Redesigning a nanobody against a Clostridiaceae prohead protease

The target, a prohead protease from Clostridiaceae: MIMREKLKKDLFDKRITDIVANRIYLIHVPEGEECGDIYIEYMFYNKSKTDYSSNRALYRKHYIQIDIFSIGDFTDLENALEEVLQEKGYCDIESVDGFEEKTKLYTLKYRCTYKERLNA

The starting nanobody: QVQLVETGGGLVQAGGSLRLSCAASGNIDSDYVMGWYRQAPGKQRELVAAITYEGITGYADSVQGRFTISRDNAKNAVYLQMNSLTPEDTAVYFCNAHERPGGPGYKREFYWGQGTQVTVSS

Predicted complex (target, then binder):
């Protein structure tokens, strides 16, 4: 399964969709879409090969950002997202809180990684 | 008010490379996501690549590994390096800029360039 398809599938977990419904967007909310009171954007910001044996990479490491936007509280979504990410094998999970003055949205920006085993 | 001007399109043979440039005039700040979309004849416009002010990038699966988006915040410019081109990459390429994040009641402005034709011959 292509890594982009895997991440989308993982984010569409019921624990998350009970809160944001289908408002889970790659990179940006498309033109003409209504983003609602709480939503998620995600993107892949890097990837690299790692864990070499005999000059052959054993893994491809994907670097992922997942952003929560909310008009208010996002604690339930924060907990759901962390549970899903840990359960589905994402590593190096970090987050930074923020606030966007123009939109009056609270933000929580996650960064994490996923190692995809490469077939020899 | 933001205006976007694209350059760098043209005709190239399969396997070749092109570099698209987009310069923004007007008030672009750190809240803006810039990117490239493309539209082939008879198809819907699709996202190709996007980049945040902080340099976080995203790519469509069909171009991952072949295309690289970059951004010069001092010049309000975004670039798309396109390598290993195939005829399936033939399209009009549009530069885009929009504010991020969006929110209820906040109308985001989406700005589009005029488009630049990229044609990849076999």
């Amino acid at each position: 399964m292509i890594m982009r398809e895997k991440l989308k599938k993982d984010l569409f977990d019921k624990r998350i969709t009970d809160i944001v419904a289908n408002r889970i967007y790659l990179i940006h909310v498309p033109e003409g879409e209504e983003c609602g009171d709480i939503y998620i954007e995600y993107m892949f910001y890097n990837k690299s090969k790692t864990d070499y044996s005999s000059n052959r990479a054993l893994y491809r490491k994907h670097y992922i950002q997942i952003d929560i936007f909310s008009i208010g509280d996002f604690t339930d979504l924060e907990n759901a997202l962390e549970e899903v990410l840990q359960e589905k094998g994402y590593c190096d999970i970090e987050s930074v809180d923020g606030f966007e003055e123009k939109t009056k949205l609270y933000t929580l920006k996650y960064r994490c990684t996923y190692k995809e085993r490469l077939n020899a | 008010q933001v205006q976007l001007v694209e350059t760098g399109g043209g005709l190239v043979q399969a396997g070749g490379s092109l570099r698209l440039s987009c310069a923004a005039s007007g008030n672009i700040d750190s809240d803006y996501v810039m990117g490239w979309y493309r539209q082939a004849p008879g198809k819907q416009r699709e996202l190709v690549a996007a980049i945040t002010y902080e340099g976080i990038t995203g790519y469509a699966d069909s171009v991952q590994g072949r295309f690289t988006i970059s951004r010069d915040n001092a010049k309000n410019a975004v670039y798309l390096q396109m390598n290993s081109l195939t005829p399936e990459d033939t399209a009009v390429y549009f530069c885009n800029a929009h504010e991020r994040p969006g929110g209820p009641g906040y109308k985001r402005e989406f700005y589009w360039g005029q488009g630049t034709q990229v044609t990849v011959s076999s």

The site on the target spans the loop residues from Ile27 to Asp37, a strand bearing Tyr39, Glu41, Met43 and Phe44, and a patch that includes Phe69, Glu100 and Lys102. Residues are numbered sequentially along each chain, not by an antibody scheme, and the binder's variable loops are called CDR1, CDR2 and CDR3. Every structure and outcome here comes from computation, not from measurement. Each round starts from the working design, the best one so far.

Round 1. Problem: What happens when the binder takes Val33→Gln in CDR1 together with Thr52→Arg and Gly58→Lys in CDR2? Solution: The variant ranks lower, and the starting design stays. Val33 and Gly58 only graze target Ile27, while Thr52 has no steady partner. The variant cannot be placed reliably on the target, so its contacts are unknown. Longer polar side chains may crowd the hydrophobic Ile27, but no single replacement can be blamed.

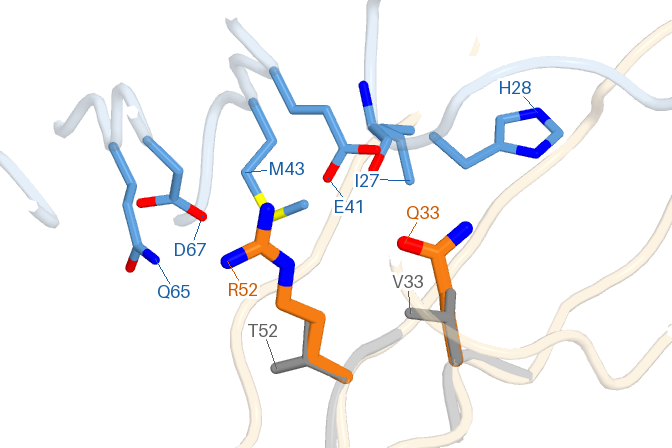
Thr52→Arg and Val33→Gln are laid onto the earlier pose near target Ile27, His28, Glu41 and Met43, with old side chains gray, new ones orange and target residues blue. Only one of the repeated predictions is pictured each time, with dashes for its possible hydrogen bonds; the discussion ignores those that don't recur across predictions.

Round 2. Problem: How does the binder fare with Arg100→Asn in CDR3? Solution: The replacement is predicted to be helpful and enters the working design. Arginine forms salt bridges with target Glu41 and Asp67. Asparagine gives these up, instead hydrogen bonding to Glu41 and resting against target His28. A compact, neutral amide may fit this space better than a long, charged side chain, even with acids nearby.

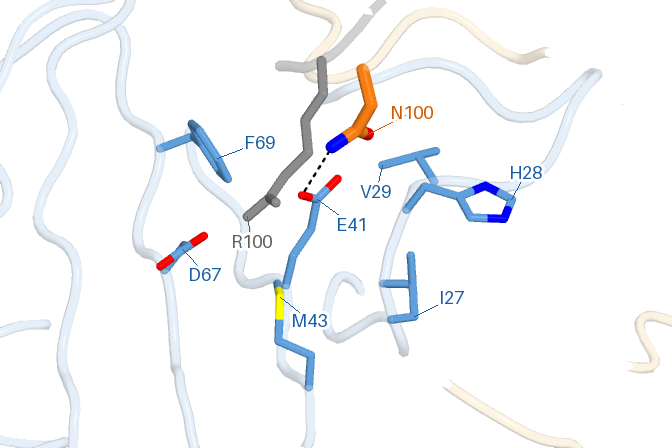
Arg100→Asn is shown among target His28, Glu41 and Asp67.

Round 3. Problem: What does Arg108→Tyr do in the binder's CDR3? Solution: It is predicted to be very harmful, so Arg108 stays. The arginine hydrogen bonds to the backbone of target Val29, Pro30 and Glu33, and lies against Val29 and Cys35. With tyrosine, no dependable binding arrangement emerges. A rigid ring with one hydroxyl probably cannot replace a flexible side chain that donates hydrogen bonds in several directions.

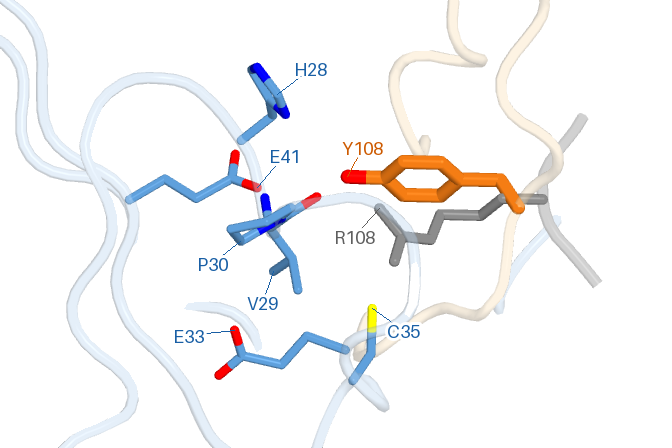
Arg108→Tyr is overlaid on the earlier pose beside target Val29, Pro30, Glu33 and Cys35.

Round 4. Problem: Where does Glu99→Asp, also in CDR3, leave the binder? Solution: It ranks far lower than the working design and is set aside. Glu99 makes a salt bridge with target Lys102, whereas the aspartate variant has no trustworthy placement. Aspartate keeps the charge but is one carbon shorter, which suggests that reach matters here.

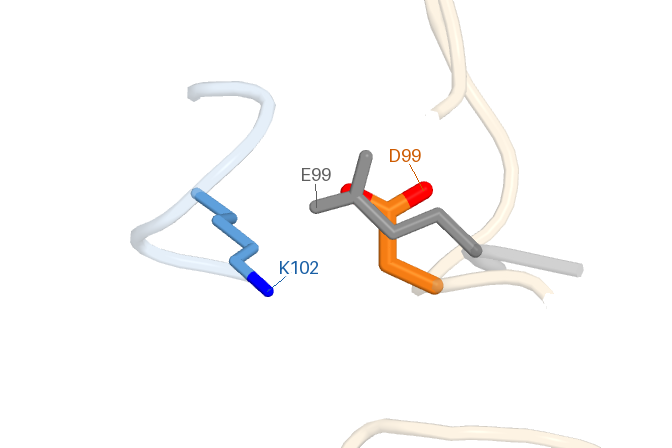
Glu99→Asp appears with target Lys102.

Round 5. Problem: What follows from Pro104→Arg in the binder's CDR3? Solution: The change is predicted to diminish binding greatly, and proline is retained. Its ring sits against target Gly36, Asp37 and Ile71. Arginine could in principle pair with Asp37, but the model cannot say where this variant sits. Proline likely supplies both a compact contact surface and a restraint on the loop's shape.

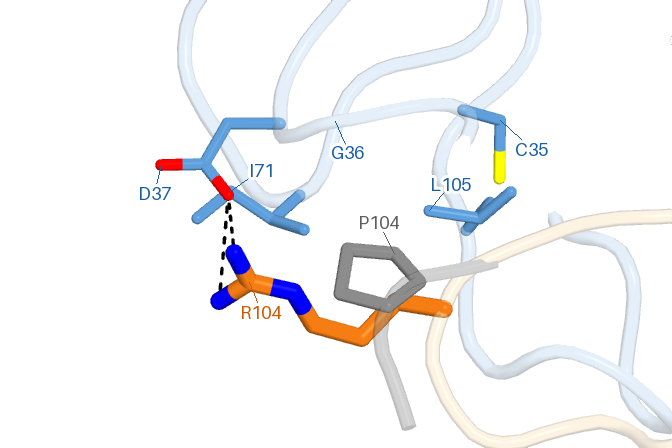
Pro104→Arg is drawn next to target Gly36, Asp37 and Ile71.

Round 6. Problem: How does the binder respond to Arg108→Ser in CDR3? Solution: This variant ranks lower and is dropped. Its position on the target is uncertain, and serine is probably too short to reach the backbone of target Val29, Pro30 and Glu33 as arginine does. Taken with tyrosine, it suggests that a hydroxyl, on either a small or a large side chain, is a poor substitute for arginine's guanidinium group.

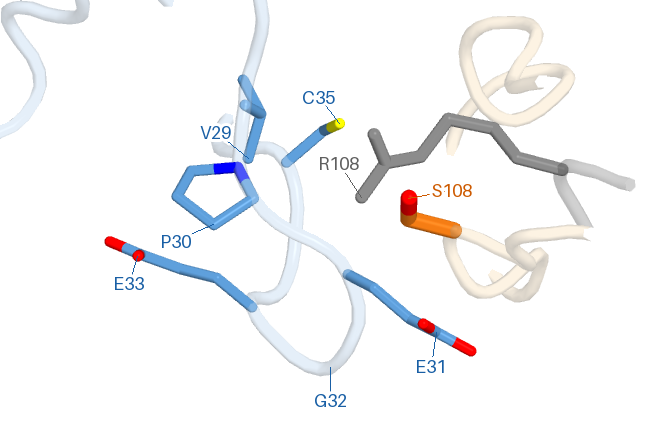
Arg108→Ser is laid onto the earlier pose along target Val29 to Glu33.

Round 7. Problem: What is the effect of Glu99→Trp in the binder's CDR3? Solution: The replacement is predicted to be strongly harmful, leaving Glu99 in place. Tryptophan cannot form the salt bridge to target Lys102, and no reliable complex shows anything gained in return. Since aspartate also falls short, this position seems to need both negative charge and glutamate's length.

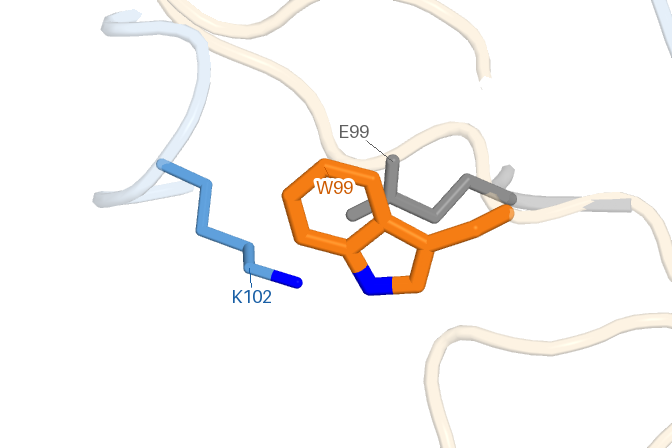
Glu99→Trp is superimposed on the earlier pose beside target Lys102.

Round 8. Problem: How does Gly103→Ser in the binder's CDR3 compare with the working design? Solution: It ranks far lower, and glycine stays. Gly103 only brushes target Cys35, Thr103 and Leu105, and the serine variant's contacts are unresolved, so contacts alone do not explain the drop. The loop may need a backbone bend that glycine adopts easily, or there may be no room for a side chain.

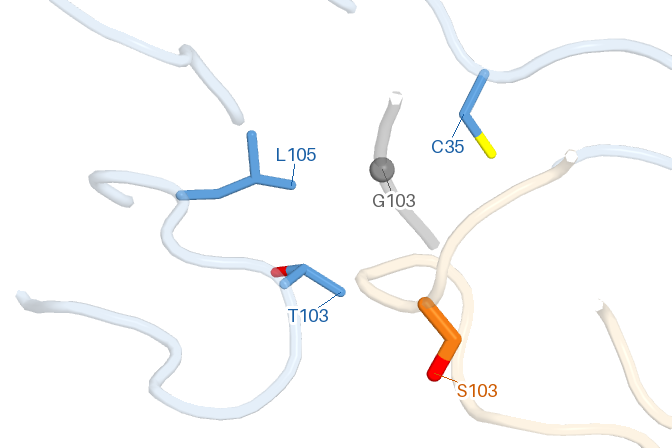
Gly103→Ser is overlaid on the earlier pose with target Cys35, Thr103 and Leu105.

Round 9. Problem: What comes of Pro101→Ala in the binder's CDR3? Solution: Binding is predicted to diminish sharply, so the replacement is not kept. Pro101 nestles against target Phe69 and Glu100, while the alanine variant finds no convincing fit. Alanine offers less surface and frees the backbone, and either could account for the loss.

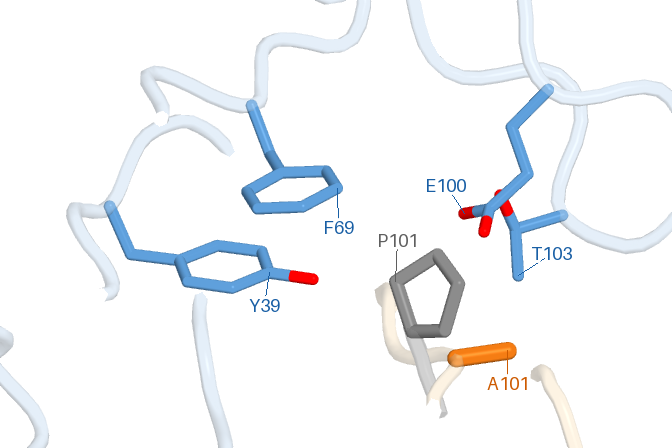
Pro101→Ala is shown near target Tyr39, Phe69 and Glu100.

Round 10. Problem: What does the binder make of Tyr106→Arg in CDR3? Solution: The variant ranks much lower, and Tyr106 remains. The tyrosine lies along target Lys102 and Thr103, but arginine's contacts cannot be assigned. An aromatic ring can cover the hydrocarbon stem of a lysine, whereas arginine would plausibly bring an unwelcome positive charge beside it.

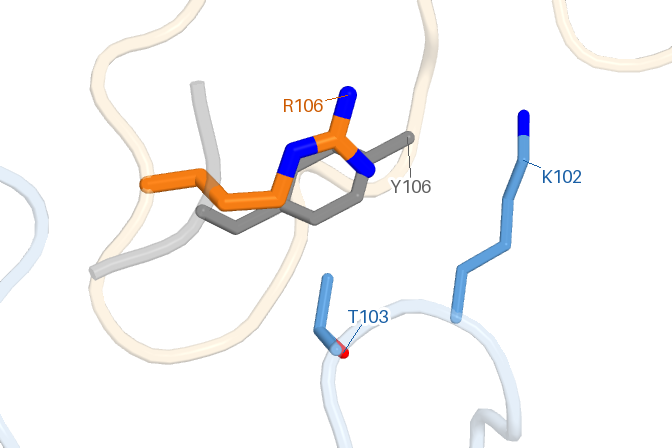
Tyr106→Arg is laid onto the earlier pose next to target Lys102 and Thr103.

Round 11. Problem: What happens with Thr57→Ala in the binder's CDR2? Solution: It is predicted to boost binding and is carried forward alongside Asn100. Threonine lightly touches target Ile27 and Phe44, and alanine has similarly faint contact with target Arg4 and Ile27. These contacts offer no clear reason for the gain.

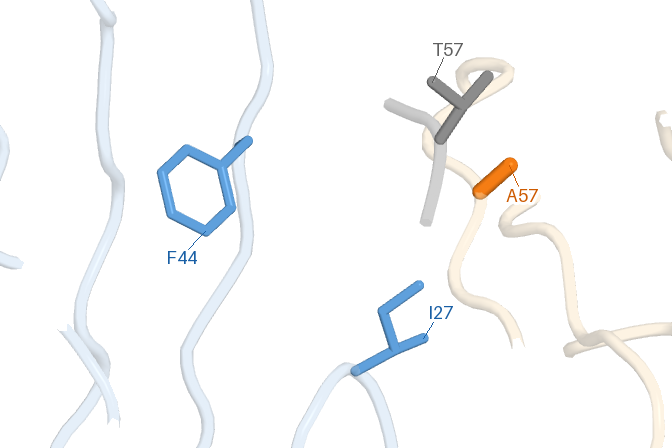
Thr57→Ala appears beside target Ile27 and Phe44.

Round 12. Problem: How does the binder fare with Ile56→Met in CDR2? Solution: The replacement is predicted to be harmless, ranking about level with the working design, which keeps Ile56. Both side chains lean on target Met43 and Tyr45, and methionine also reaches target Gln65. One hydrophobic residue appears to stand in for the other, with no evident benefit from the added contact.

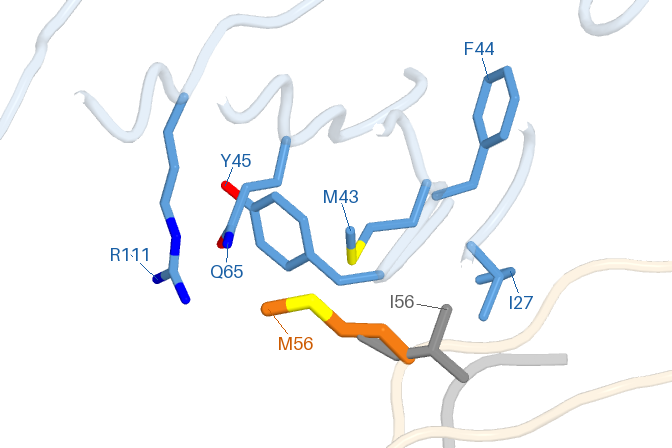
Ile56→Met is drawn with target Met43, Tyr45 and Gln65.

Round 13. Problem: What is the effect of Pro101→Leu in the binder's CDR3? Solution: It is predicted to be very harmful and is discarded. Leucine might be expected to cover target Phe69 and Glu100 as proline does, yet the variant has no dependable pose. With both alanine and leucine ranking far lower, proline's ring shape and backbone restraint seem to matter more than hydrophobic size.

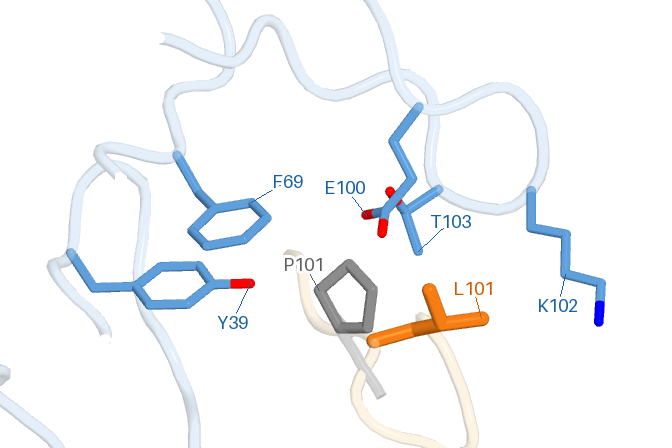
Pro101→Leu is shown among target Tyr39, Phe69, Glu100 and Lys102.

Round 14. Problem: What follows when Glu54→Asp, Ile56→Gly and Ala57→Ile enter the binder's CDR2 together? Solution: The variant ranks far higher and becomes the working design. Neither acid at position 54 has a steady target contact. Gly56 gives up isoleucine's packing against target Met43 and Tyr45 and only skims that surface. Where Ala57 made glancing contacts, Ile57 forms a backbone-to-backbone hydrogen bond with target Phe44. Elsewhere, binder Arg108 loses its packing against target Cys35. Glycine may let CDR2 settle close enough to pair with the target strand, but the three replacements arrive together, so none earns the credit alone.

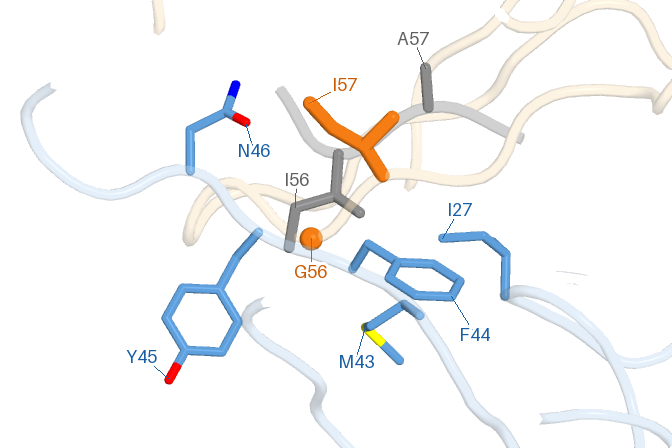
Ile56→Gly and Ala57→Ile are shown alongside target Ile27, Met43, Phe44 and Tyr45.

Round 15. Problem: How does the binder respond to Ile57→Phe in CDR2 with Pro101→Arg and Phe110→Ile in CDR3? Solution: The combination ranks lower and is not adopted. Phe57 keeps the backbone bond to target Phe44 and adds packing against Phe44 and Tyr45. Arg101 still meets target Phe69 and Glu100 and gains a salt bridge to the latter, but lacks proline's contact with target Leu105. Ile110 rests on target Glu31 as phenylalanine does. Binder Val33 and Arg108 gain contact with target His28 and Cys35, respectively. However, binder Tyr37 loses its hydrogen bond to His28, and binder Asn100 loses its hold on His28 and Glu41. Those losses may outweigh the gains, though the responsible replacement cannot be isolated.

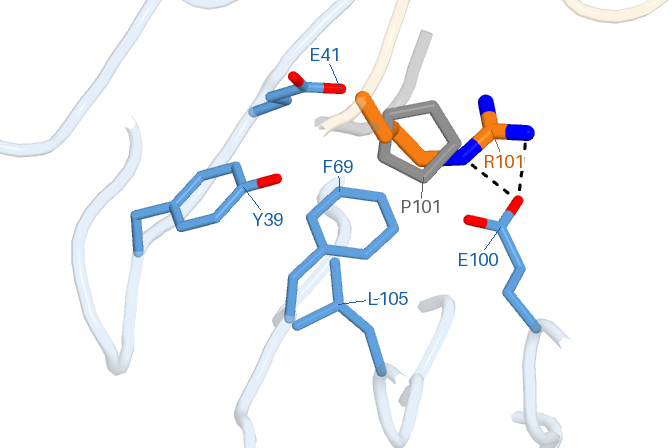
Pro101→Arg is drawn among target Phe69, Glu100 and Leu105.

The best design overall comes from round 14 and ranks far higher than the start, with a confidently predicted interface. It differs from the start by Glu54→Asp, Ile56→Gly, Thr57→Ile and Arg100→Asn.

Its sequence: QVQLVETGGGLVQAGGSLRLSCAASGNIDSDYVMGWYRQAPGKQRELVAAITYDGGIGYADSVQGRFTISRDNAKNAVYLQMNSLTPEDTAVYFCNAHENPGGPGYKREFYWGQGTQVTVSS

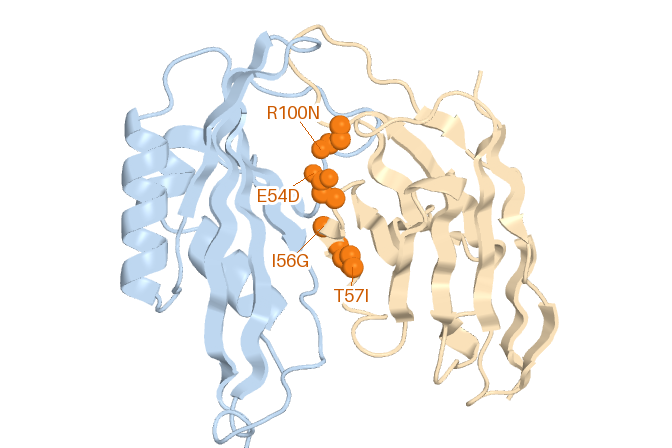
The whole final complex shows the target in pale blue and the binder in pale orange, with side chains that differ from the start as orange spheres.

Against this target, the predictions favor a binder whose CDR3 carries most of the interface. They favor a full-length glutamate at 99 for target Lys102, a compact amide at 100 for target His28 and Glu41, tyrosine at 106 along target Lys102 and Thr103, and arginine at 108 for the backbone of target Val29, Pro30 and Glu33. Binder Pro101, Gly103 and Pro104 probably shape this loop, with the prolines resting on target Phe69 and Ile71, respectively.

In CDR2, the favored combination includes Gly56 and Ile57, with the binder's backbone bonded to that of target Phe44. Binder Tyr37 and His98 also hydrogen bond to target His28 in the final model, as do binder Gln64 to target Arg4 and binder Trp112 to target Glu31, though no round changes those positions.

The predictions argue against shortening or neutralizing binder Glu99, replacing Arg108 or the loop's Pro101, Gly103 and Pro104, putting a positive charge at 106, and loading positions 33, 52 and 58 together with long polar side chains. They also suggest that extra contacts are a poor trade when they cost the hydrogen bonds to target His28 and Glu41.